# Fitting a nanobody to a DUF3489 domain

A lone phenylalanine sat in the middle of the binding site, on a helix of the target, a DUF3489 domain-containing protein from Rhodobacterales. Every structure and outcome described here was computed, and none was measured in an experiment.

Target sequence: MSKPKQTKTETVRAMLAQPQGASLEAICKATGWQPHSARAVLSGFRKAGYQIERSAPERGKTSGSIYRITAEPEAAE

Starting nanobody: QLQLVESGGGLVQAGGSMRLSCAASRNDNIITMGWHRQAPGKQRELVAKIVLHRTFYADSVKGRFTISRDNTKNTVYLQMNSLKVEDTAVYYCAAVDVFTQDTYWGQGTQVTVSS

The two are predicted to dock like this:
Amino acid sequence: MSKPKQTKTETVRAMLAQPQGASLEAICKATGWQPHSARAVLSGFRKAGYQIERSAPERGKTSGSIYRITAEPEAAE
Amino acid sequence: QLQLVESGGGLVQAGGSMRLSCAASRNDNIITMGWHRQAPGKQRELVAKIVLHRTFYADSVKGRFTISRDNTKNTVYLQMNSLKVEDTAVYYCAAVDVFTQDTYWGQGTQVTVSS
């Protein structure tokens, strides 16, 4: 049985759900999206009810800000 | 343009079951899909939605309706059990584009529950 195809939005959710989170560059690499589209998808996740925190990269790293899901959409919203 | 095509509506007796389907033309940019309904003289109301893997239901349908999504077919389903006359409405499929936040609607399908 073949596995279901994972959509680009499912891929981004999985990256943002990791403890280390993801940078915009990582999202673009994984999805093929341009940077403005990666920024739009973060806004779209927030509007869908995800809480996403932005943090500085680890000390000694040169990547940009790290984004990470801290809460999933709640039924009350 | 995202297109949504609904199917599965019709006439059913109270206590019966019915399954609605909504096929989307694509799903790479969609997080949220769902079902709304509008009874005559009433405002359109959310029935159920699915946000990736998280499901949400209106209180009036909890325990009776189940939403599910099949990404391999770009299709969302609404399984409706224990139907009541008050479930009579036009049911609309909706999907939200994650980039633009535009909501796309299907044409609507009539569900009529007779006593």
């Amino acid at each position: 049985m073949s596995k279901p195809k994972q959509t680009k939005t499912e891929t981004v959710r999985a990256m943002l759900a990791q403890p280390q989170g993801a940078s915009l560059e990582a999202i673009c690499k994984a999805t093929g999206w341009q940077p403005h589209s990666a920024r739009a998808v973060l806004s779209g996740f927030r509007k869908a009810g995800y809480q996403i925190e932005r943090s500085a990269p680890e000390r000694g790293k040169t990547s940009g800000s790290i984004y990470r899901i801290t809460a999933e959409p709640e039924a009350a919203e | 343009q995202l297109q949504l095509v609904e199917s599965g509506g019709g006439l059913v007796q109270a206590g019966g079951s019915m399954r609605l389907s909504c096929a989307a033309s694509r799903n790479d940019n969609i997080i949220t899909m769902g079902w709304h309904r509008q009874a005559p003289g009433k405002q359109r109301e959310l029935v159920a939605k699915i946000v990736l893997h998280r499901t949400f239901y209106a209180d009036s349908v909890k325990g009776r309706f189940t939403i599910s999504r099949d990404n391999t077919k770009n299709t969302v389903y609404l399984q409706m059990n224990s139907l009541k006359v008050e479930d009579t409405a036009v049911y609309y499929c909706a999907a939200v584009d994650v980039f633009t936040q535009d909501t796309y609607w299907g044409q609507g399908t009539q569900v009529t529950v007779s006593s």

Residues are numbered sequentially along each chain, without an antibody numbering scheme. In the starting model, the nanobody's CDR1 and CDR2 loops met at target Phe45, CDR3 lay along the same helix, and CDR2 also reached the target's C-terminal tail. Each variant made one change to the parent sequence, meaning the best design up to that point.

## CDR3 along the target helix

The first variant, F99Y, added a hydroxyl to a CDR3 ring that rested on target Trp33, Ser37 and Val41. With tyrosine swapped in, the nanobody was predicted to bind much like its parent. The ring traded target Trp33 for Ala40, apparently an even exchange, and the change was not kept.

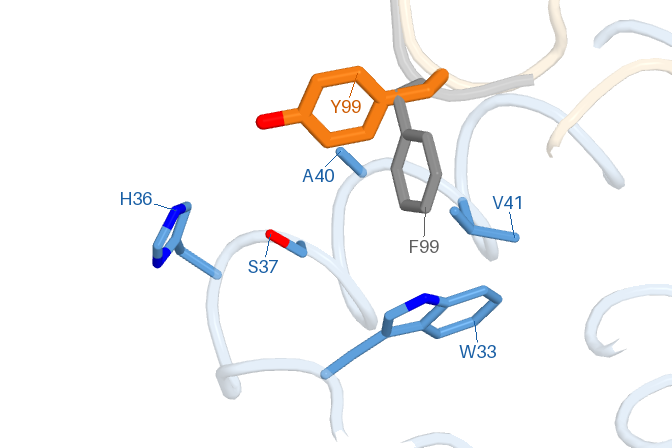
F99Y is shown with the old side chain in gray, the new one in orange, and target Trp33, Ser37, Ala40 and Val41 in blue. Here and below, any dashes link polar atoms that lie close in one sampled model; the text counts only contacts that most of the models share.

F99M put a flexible chain in place of the same ring. Following this change, the modelled complex was more stable, and Met99 entered the parent sequence. Methionine touched the same three target residues as phenylalanine. Binder Val98 gained target Phe45 while CDR1 lost its bonds to target Lys8 and Thr9, but those shifts had also accompanied tyrosine. Methionine may simply have fitted this surface better than either ring.

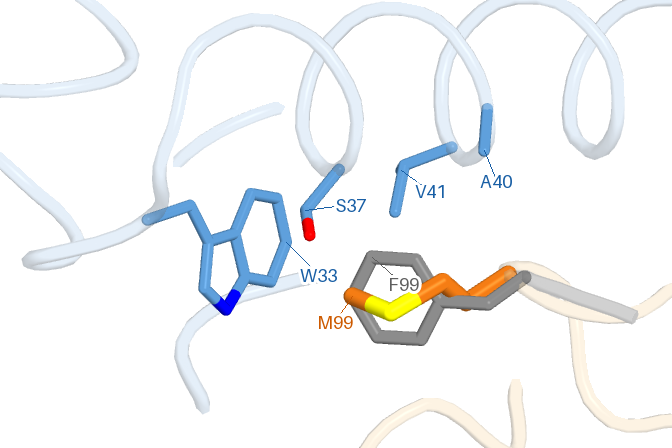
F99M is shown with target Trp33, Ser37, Ala40 and Val41.

Q101W replaced a CDR3 glutamine that hydrogen-bonded to the backbone of target Ala40. According to the prediction, the binder became no better or worse at holding the target, and glutamine stayed. Tryptophan lay against target Gly44, Lys47 and Ala48, so its broad surface may have made up for the lost bond.

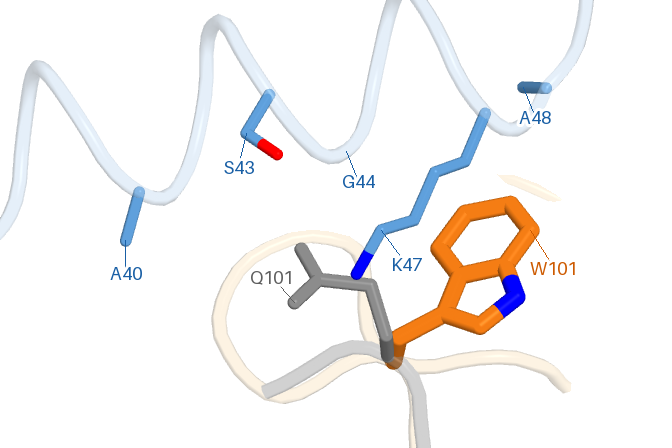
Q101W appears beside target Ala40, Gly44, Lys47 and Ala48.

## The patch around target Phe45

In CDR1, Ile31 sat against target Thr9 and Phe45, and I31Y made it aromatic. What followed for predicted binding was severe impairment. No reliable arrangement of the complex emerged, leaving no new contacts to inspect. The long phenol side chain may have been too large for the space.

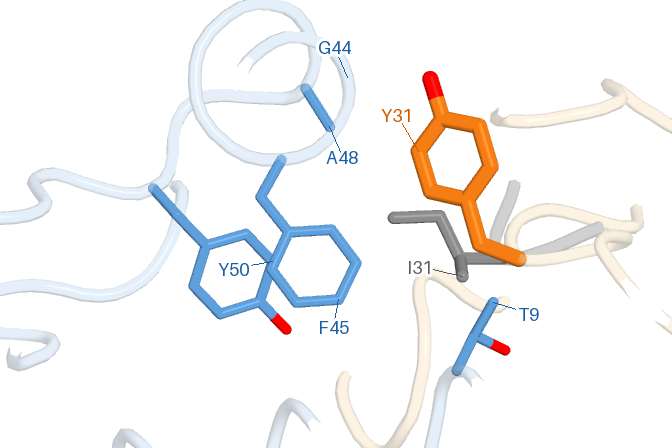
I31Y is shown among target Thr9, Phe45, Ala48 and Tyr50.

I31H offered the same two target residues a smaller, polar ring. With this change, the computed hold on the target loosened sharply, and again the nanobody could not be placed with confidence. Together, the two results suggested a preference for a compact aliphatic side chain, and Ile31 remained.

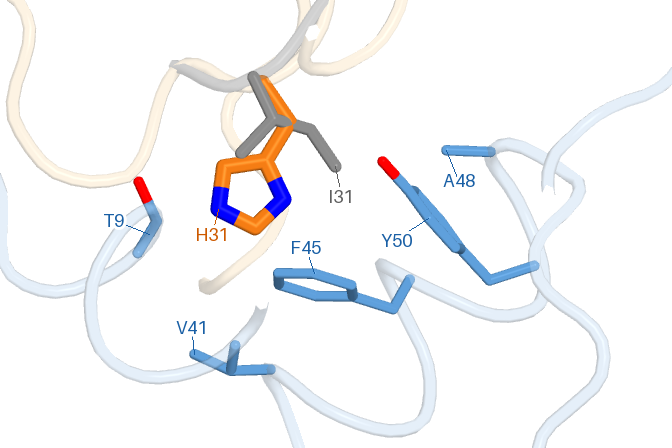
I31H is overlaid on the parent's pose, near target Thr9, Val41 and Phe45.

L52G removed a CDR2 side chain that leaned on target Arg13 and Phe45. With glycine swapped in, the nanobody ended up a far weaker binder in the model. Gly52 only grazed target Tyr50, and binder Ile31 shifted from target Thr9 to Tyr50. Losing leucine probably left a nonpolar gap and made the loop more flexible.

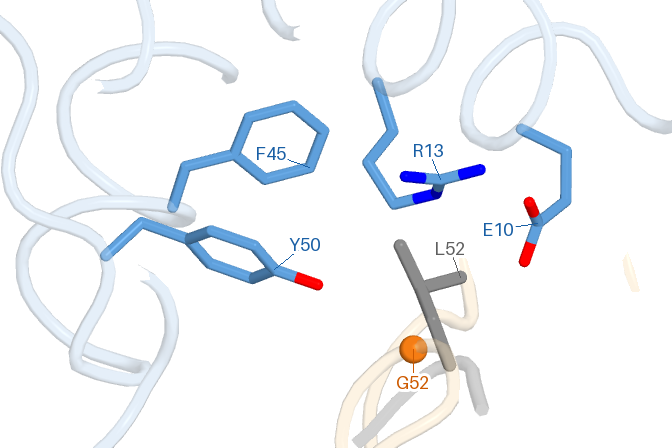
L52G appears with target Glu10, Arg13, Phe45 and Tyr50.

V98Y enlarged a CDR3 valine nestled against target Val41, Gly44 and Phe45. Following the change, the complex was predicted to be much less stable, and no dependable binding geometry was found. A glycine in a helix lets a partner approach closely, which likely left little room for tyrosine. The parent sequence kept both Leu52 and Val98.

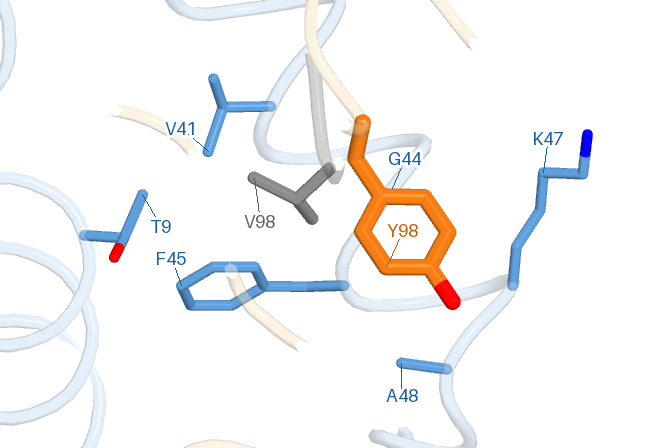
V98Y is shown facing target Val41, Gly44 and Phe45.

## The rim of the interface

Y57E placed an acid at a CDR2 position where tyrosine only brushed target Glu77. According to the prediction, the binder held the target about as well as before, so the change was set aside. Glutamate made no lasting contact, consistent with a position that contributed little to the interface.

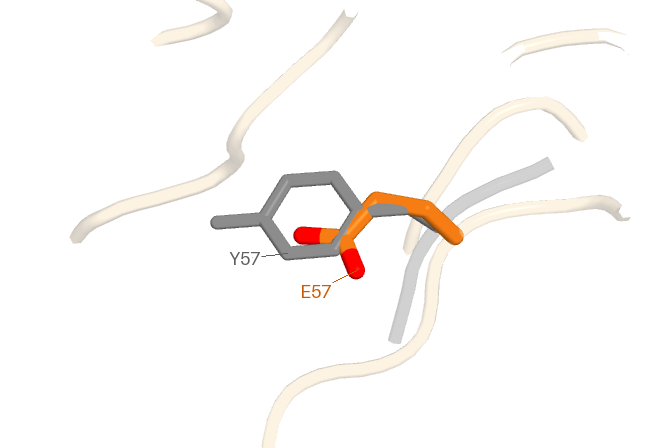
Y57E is shown with no target residue near enough to draw.

The nearby Thr55 had no consistent contact with the target, and T55I made it nonpolar. The result for computed binding was enhancement, and Ile55 joined Met99 in the parent sequence. Isoleucine made no regular contact either, but binder Gln101 gained a hydrogen bond to target Ser43, and binder Ile31 exchanged target Thr9 for Tyr50. An indirect effect on loop shape was plausible, although the contacts did not establish a cause.

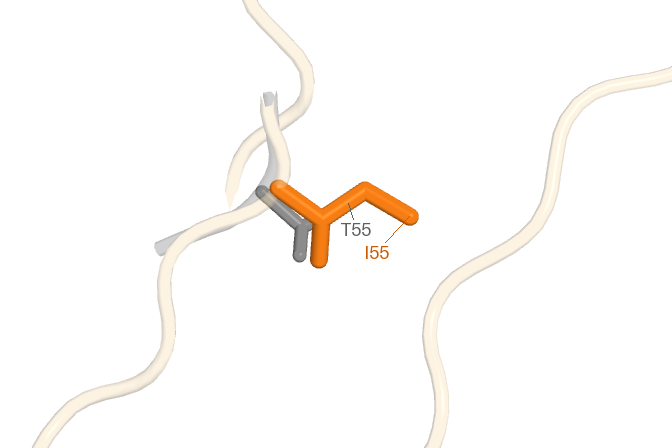
T55I is shown without any target residue in drawing range.

T32Y put a large ring on a CDR1 position where threonine lightly touched target Ala48. With this change, the modelled grip loosened greatly. Tyrosine found no steady partner, and binder Gln101 lost its bond to target Ser43, although binder Ile31 regained target Thr9. The added bulk may have disturbed how the loops sat together.

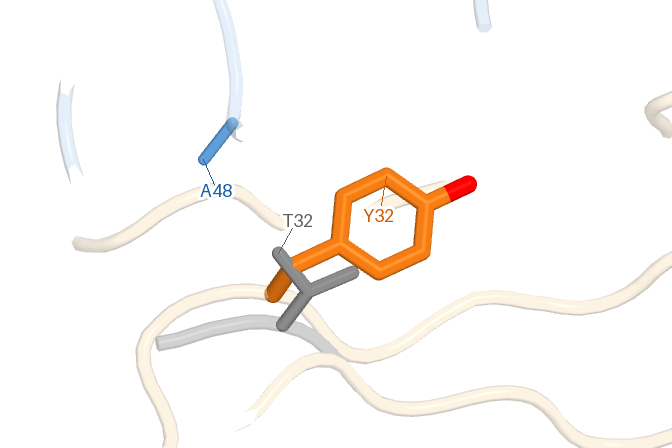
T32Y appears next to target Ala48.

Q101L removed the amide of binder Gln101, which by now hydrogen-bonded to target Ser43 and the Ala40 backbone while resting on Gly44 and Lys47. Swapping in leucine gave a much weaker predicted binder. Leucine retained target Gly44 and Lys47 but could form neither bond. Unlike tryptophan, which had been tried before the Ser43 bond appeared, it perhaps offered too little surface in return.

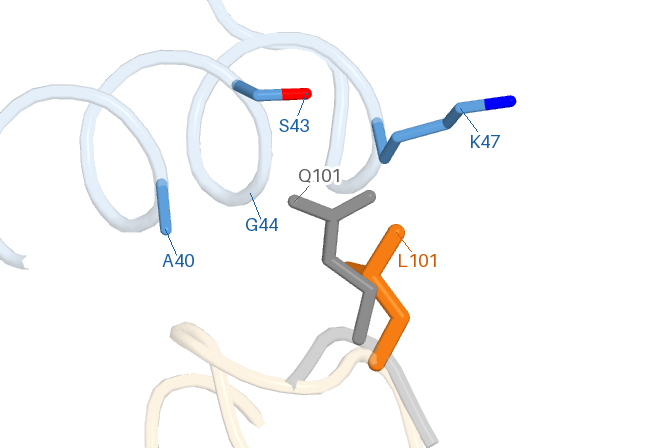
Q101L is shown with target Ala40, Ser43, Gly44 and Lys47.

D102E lengthened a CDR3 acid that had no regular target partner. Following this change, the modelled complex was about equally stable. Glutamate also stayed clear of the target, and binder Ile31 lost target Tyr50 at no evident cost. The parent sequence retained Thr32, Gln101 and Asp102.

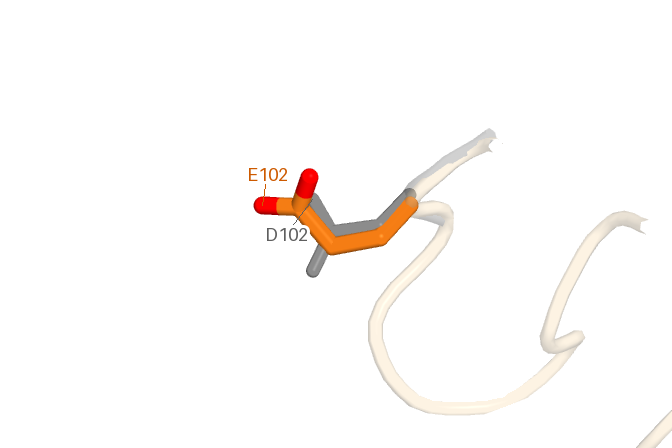
D102E is shown with no target residue close enough to include.

## The target's tail and helix face

F56V shrank a CDR2 ring that lay along Pro73, Glu74 and Ala75 in the target's tail. The prediction left the binder neither better nor worse at holding the target, and Phe56 stayed. Valine gave up target Pro73, while binder Val51 and Leu52 picked up target Tyr50 and Thr9, respectively. The tail did not seem to require an aromatic partner.

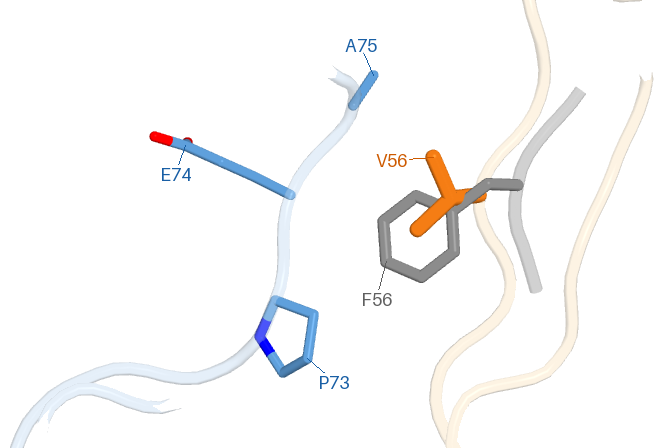
F56V appears alongside target Pro73, Glu74 and Ala75.

Back on the helix, Q101E turned the amide that bonded to target Ala40 and Ser43 into an acid. What followed in the model was impaired binding. Glutamate kept the Ser43 bond but lost the one to Ala40, and it formed no salt bridge with target Lys47. A backbone carbonyl needs a hydrogen-bond donor, which glutamine has and charged glutamate lacks, and this may have contributed.

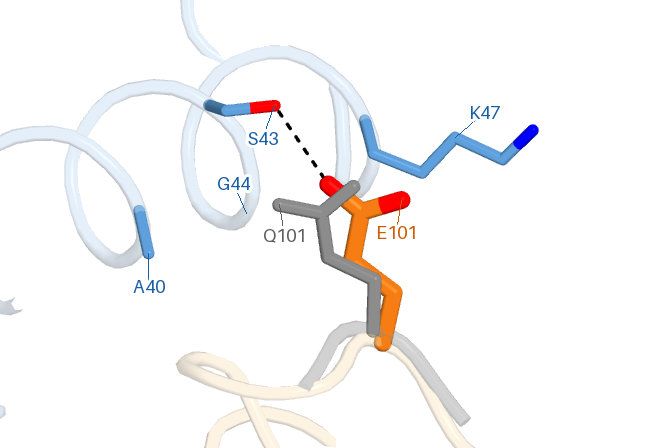
Q101E is shown beside target Ala40, Ser43, Gly44 and Lys47.

M99D brought a charge to the place where binder Met99 met target Trp33, Ser37 and Val41. With aspartate, the predicted hold loosened drastically, and the model settled on no trustworthy complex. Phenylalanine, tyrosine and methionine had all supplied nonpolar surface here, whereas a short acid was probably costly to bury. Neither Q101E nor M99D was carried forward.

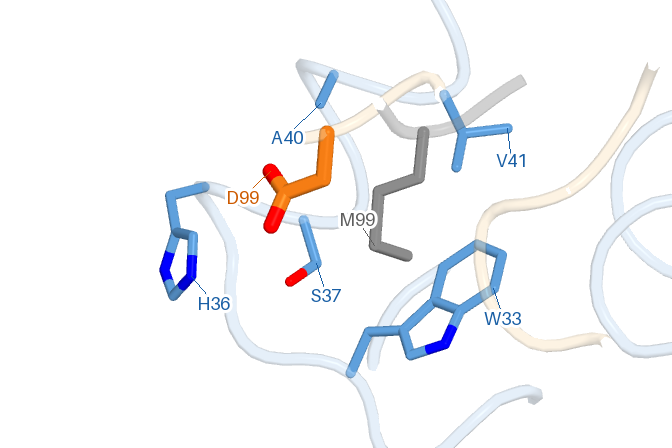
M99D appears with target Trp33, Ser37, Ala40 and Val41.

## The CDR1 and CDR2 flanks

N29H changed a CDR1 asparagine that just skimmed target Thr9 and Trp33. With histidine swapped in, the nanobody ended up a weaker binder in the prediction. The new ring made fuller contact with target Trp33 and nothing was lost elsewhere, so the contacts did not explain the decline.

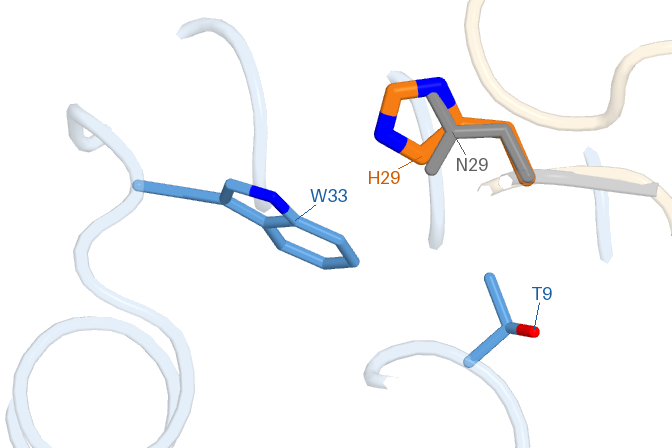
N29H is shown near target Thr9 and Trp33.

N29Y put a larger ring in place of the same lightly engaged asparagine. Following this change, the computed complex was less stable, and neither ring was kept. Tyrosine reached target Trp33 and Val41, and several binder residues gained contact with target Thr9. However, binder Met99 lost Trp33, Val98 lost Phe45 and Ile31 lost Tyr50 on the target. Tyrosine may have competed for surface that CDR3 already used.

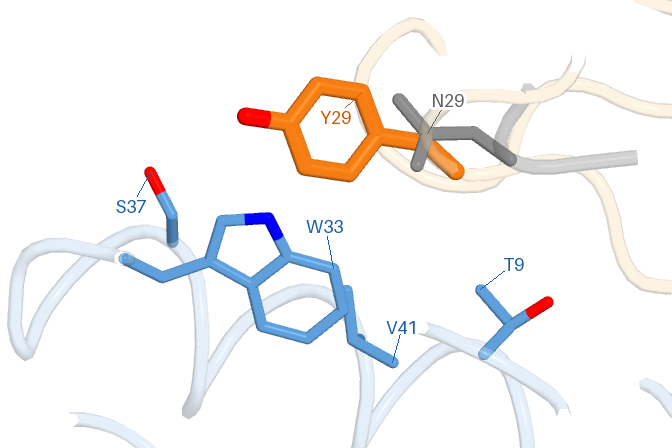
N29Y appears with target Thr9, Trp33, Ser37 and Val41.

F56Y added a hydroxyl to the CDR2 ring lying on target Pro73, Glu74 and Ala75. According to the prediction, this made little difference to the hold on the target, and the parent sequence stood. Tyrosine kept those contacts and hydrogen-bonded to the Pro73 backbone, while binder Arg54 lost its own bond there. One bond seemingly replaced the other.

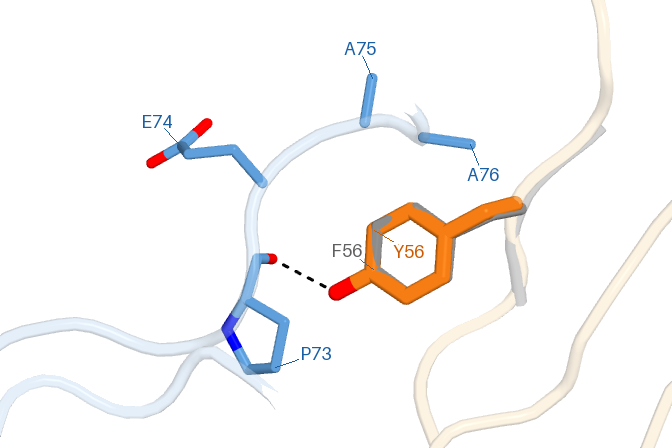
F56Y is shown along target Pro73, Glu74, Ala75 and Ala76.

N29D gave binder Asn29, at the edge of target Thr9 and Trp33, a negative charge with almost no change in size. What followed for predicted binding was enhancement, and Asp29 was kept. Its own contacts remained faint, but its neighbor Asp28 regained target Lys8, through packing and a bond to the backbone, and formed a backbone-to-backbone bond with target Thr9. Aspartate may have favored a loop shape suited to this lysine-rich stretch. That apparently outweighed the loss of target Tyr50, Pro73 and Ala40 by binder Ile31, Val51 and Gln101, respectively.

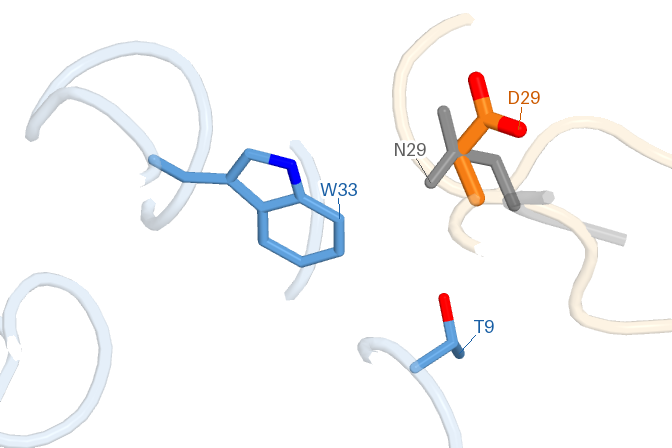
N29D is shown beside target Thr9 and Trp33.

## The whole interface

The best design combined F99M, T55I and N29D, and it was predicted to bind far better than the starting nanobody, with a confidently modelled interface.

Final nanobody: QLQLVESGGGLVQAGGSMRLSCAASRNDDIITMGWHRQAPGKQRELVAKIVLHRIFYADSVKGRFTISRDNTKNTVYLQMNSLKVEDTAVYYCAAVDVMTQDTYWGQGTQVTVSS

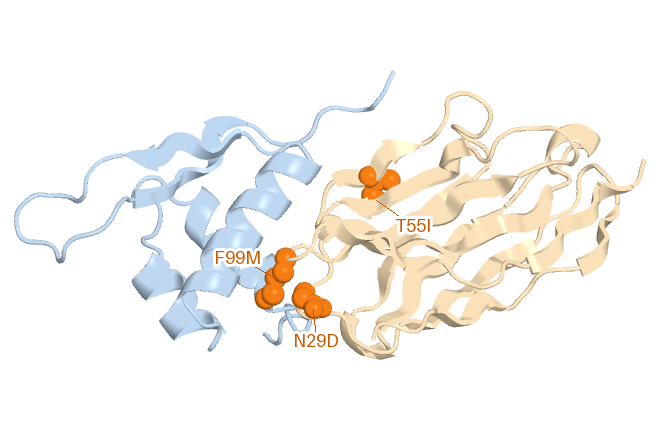
The final complex shows the target in pale blue and the binder in pale orange, with the side chains that differ from the start as orange spheres.

The predictions favored a binder that surrounded target Phe45 with aliphatic side chains, namely Ile31, Leu52 and Val98, and laid a flexible, nonpolar Met99 against target Trp33 and Val41. At binder position 101, glutamine suited the helix near target Gly44 and Lys47, and only tryptophan matched it, in an earlier parent. Binder Asp29 and Ile55 were preferred despite little or no direct contact.

Polar contacts framed this core in the model. Binder Asp28 bonded to target Lys8 and Thr9, binder His53 and Arg54 to target Glu72, and framework Asn71 to target Lys5 and Glu10, although none of these positions was varied. Binder positions 56, 57 and 102 tolerated the changes tried.

The predictions argued against rings at binder positions 29, 31, 32 and 98, glycine at 52, an acid at 99, and leucine or glutamate at 101. Overall, they favored a closely fitted nonpolar center with hydrogen bonds around it over added bulk.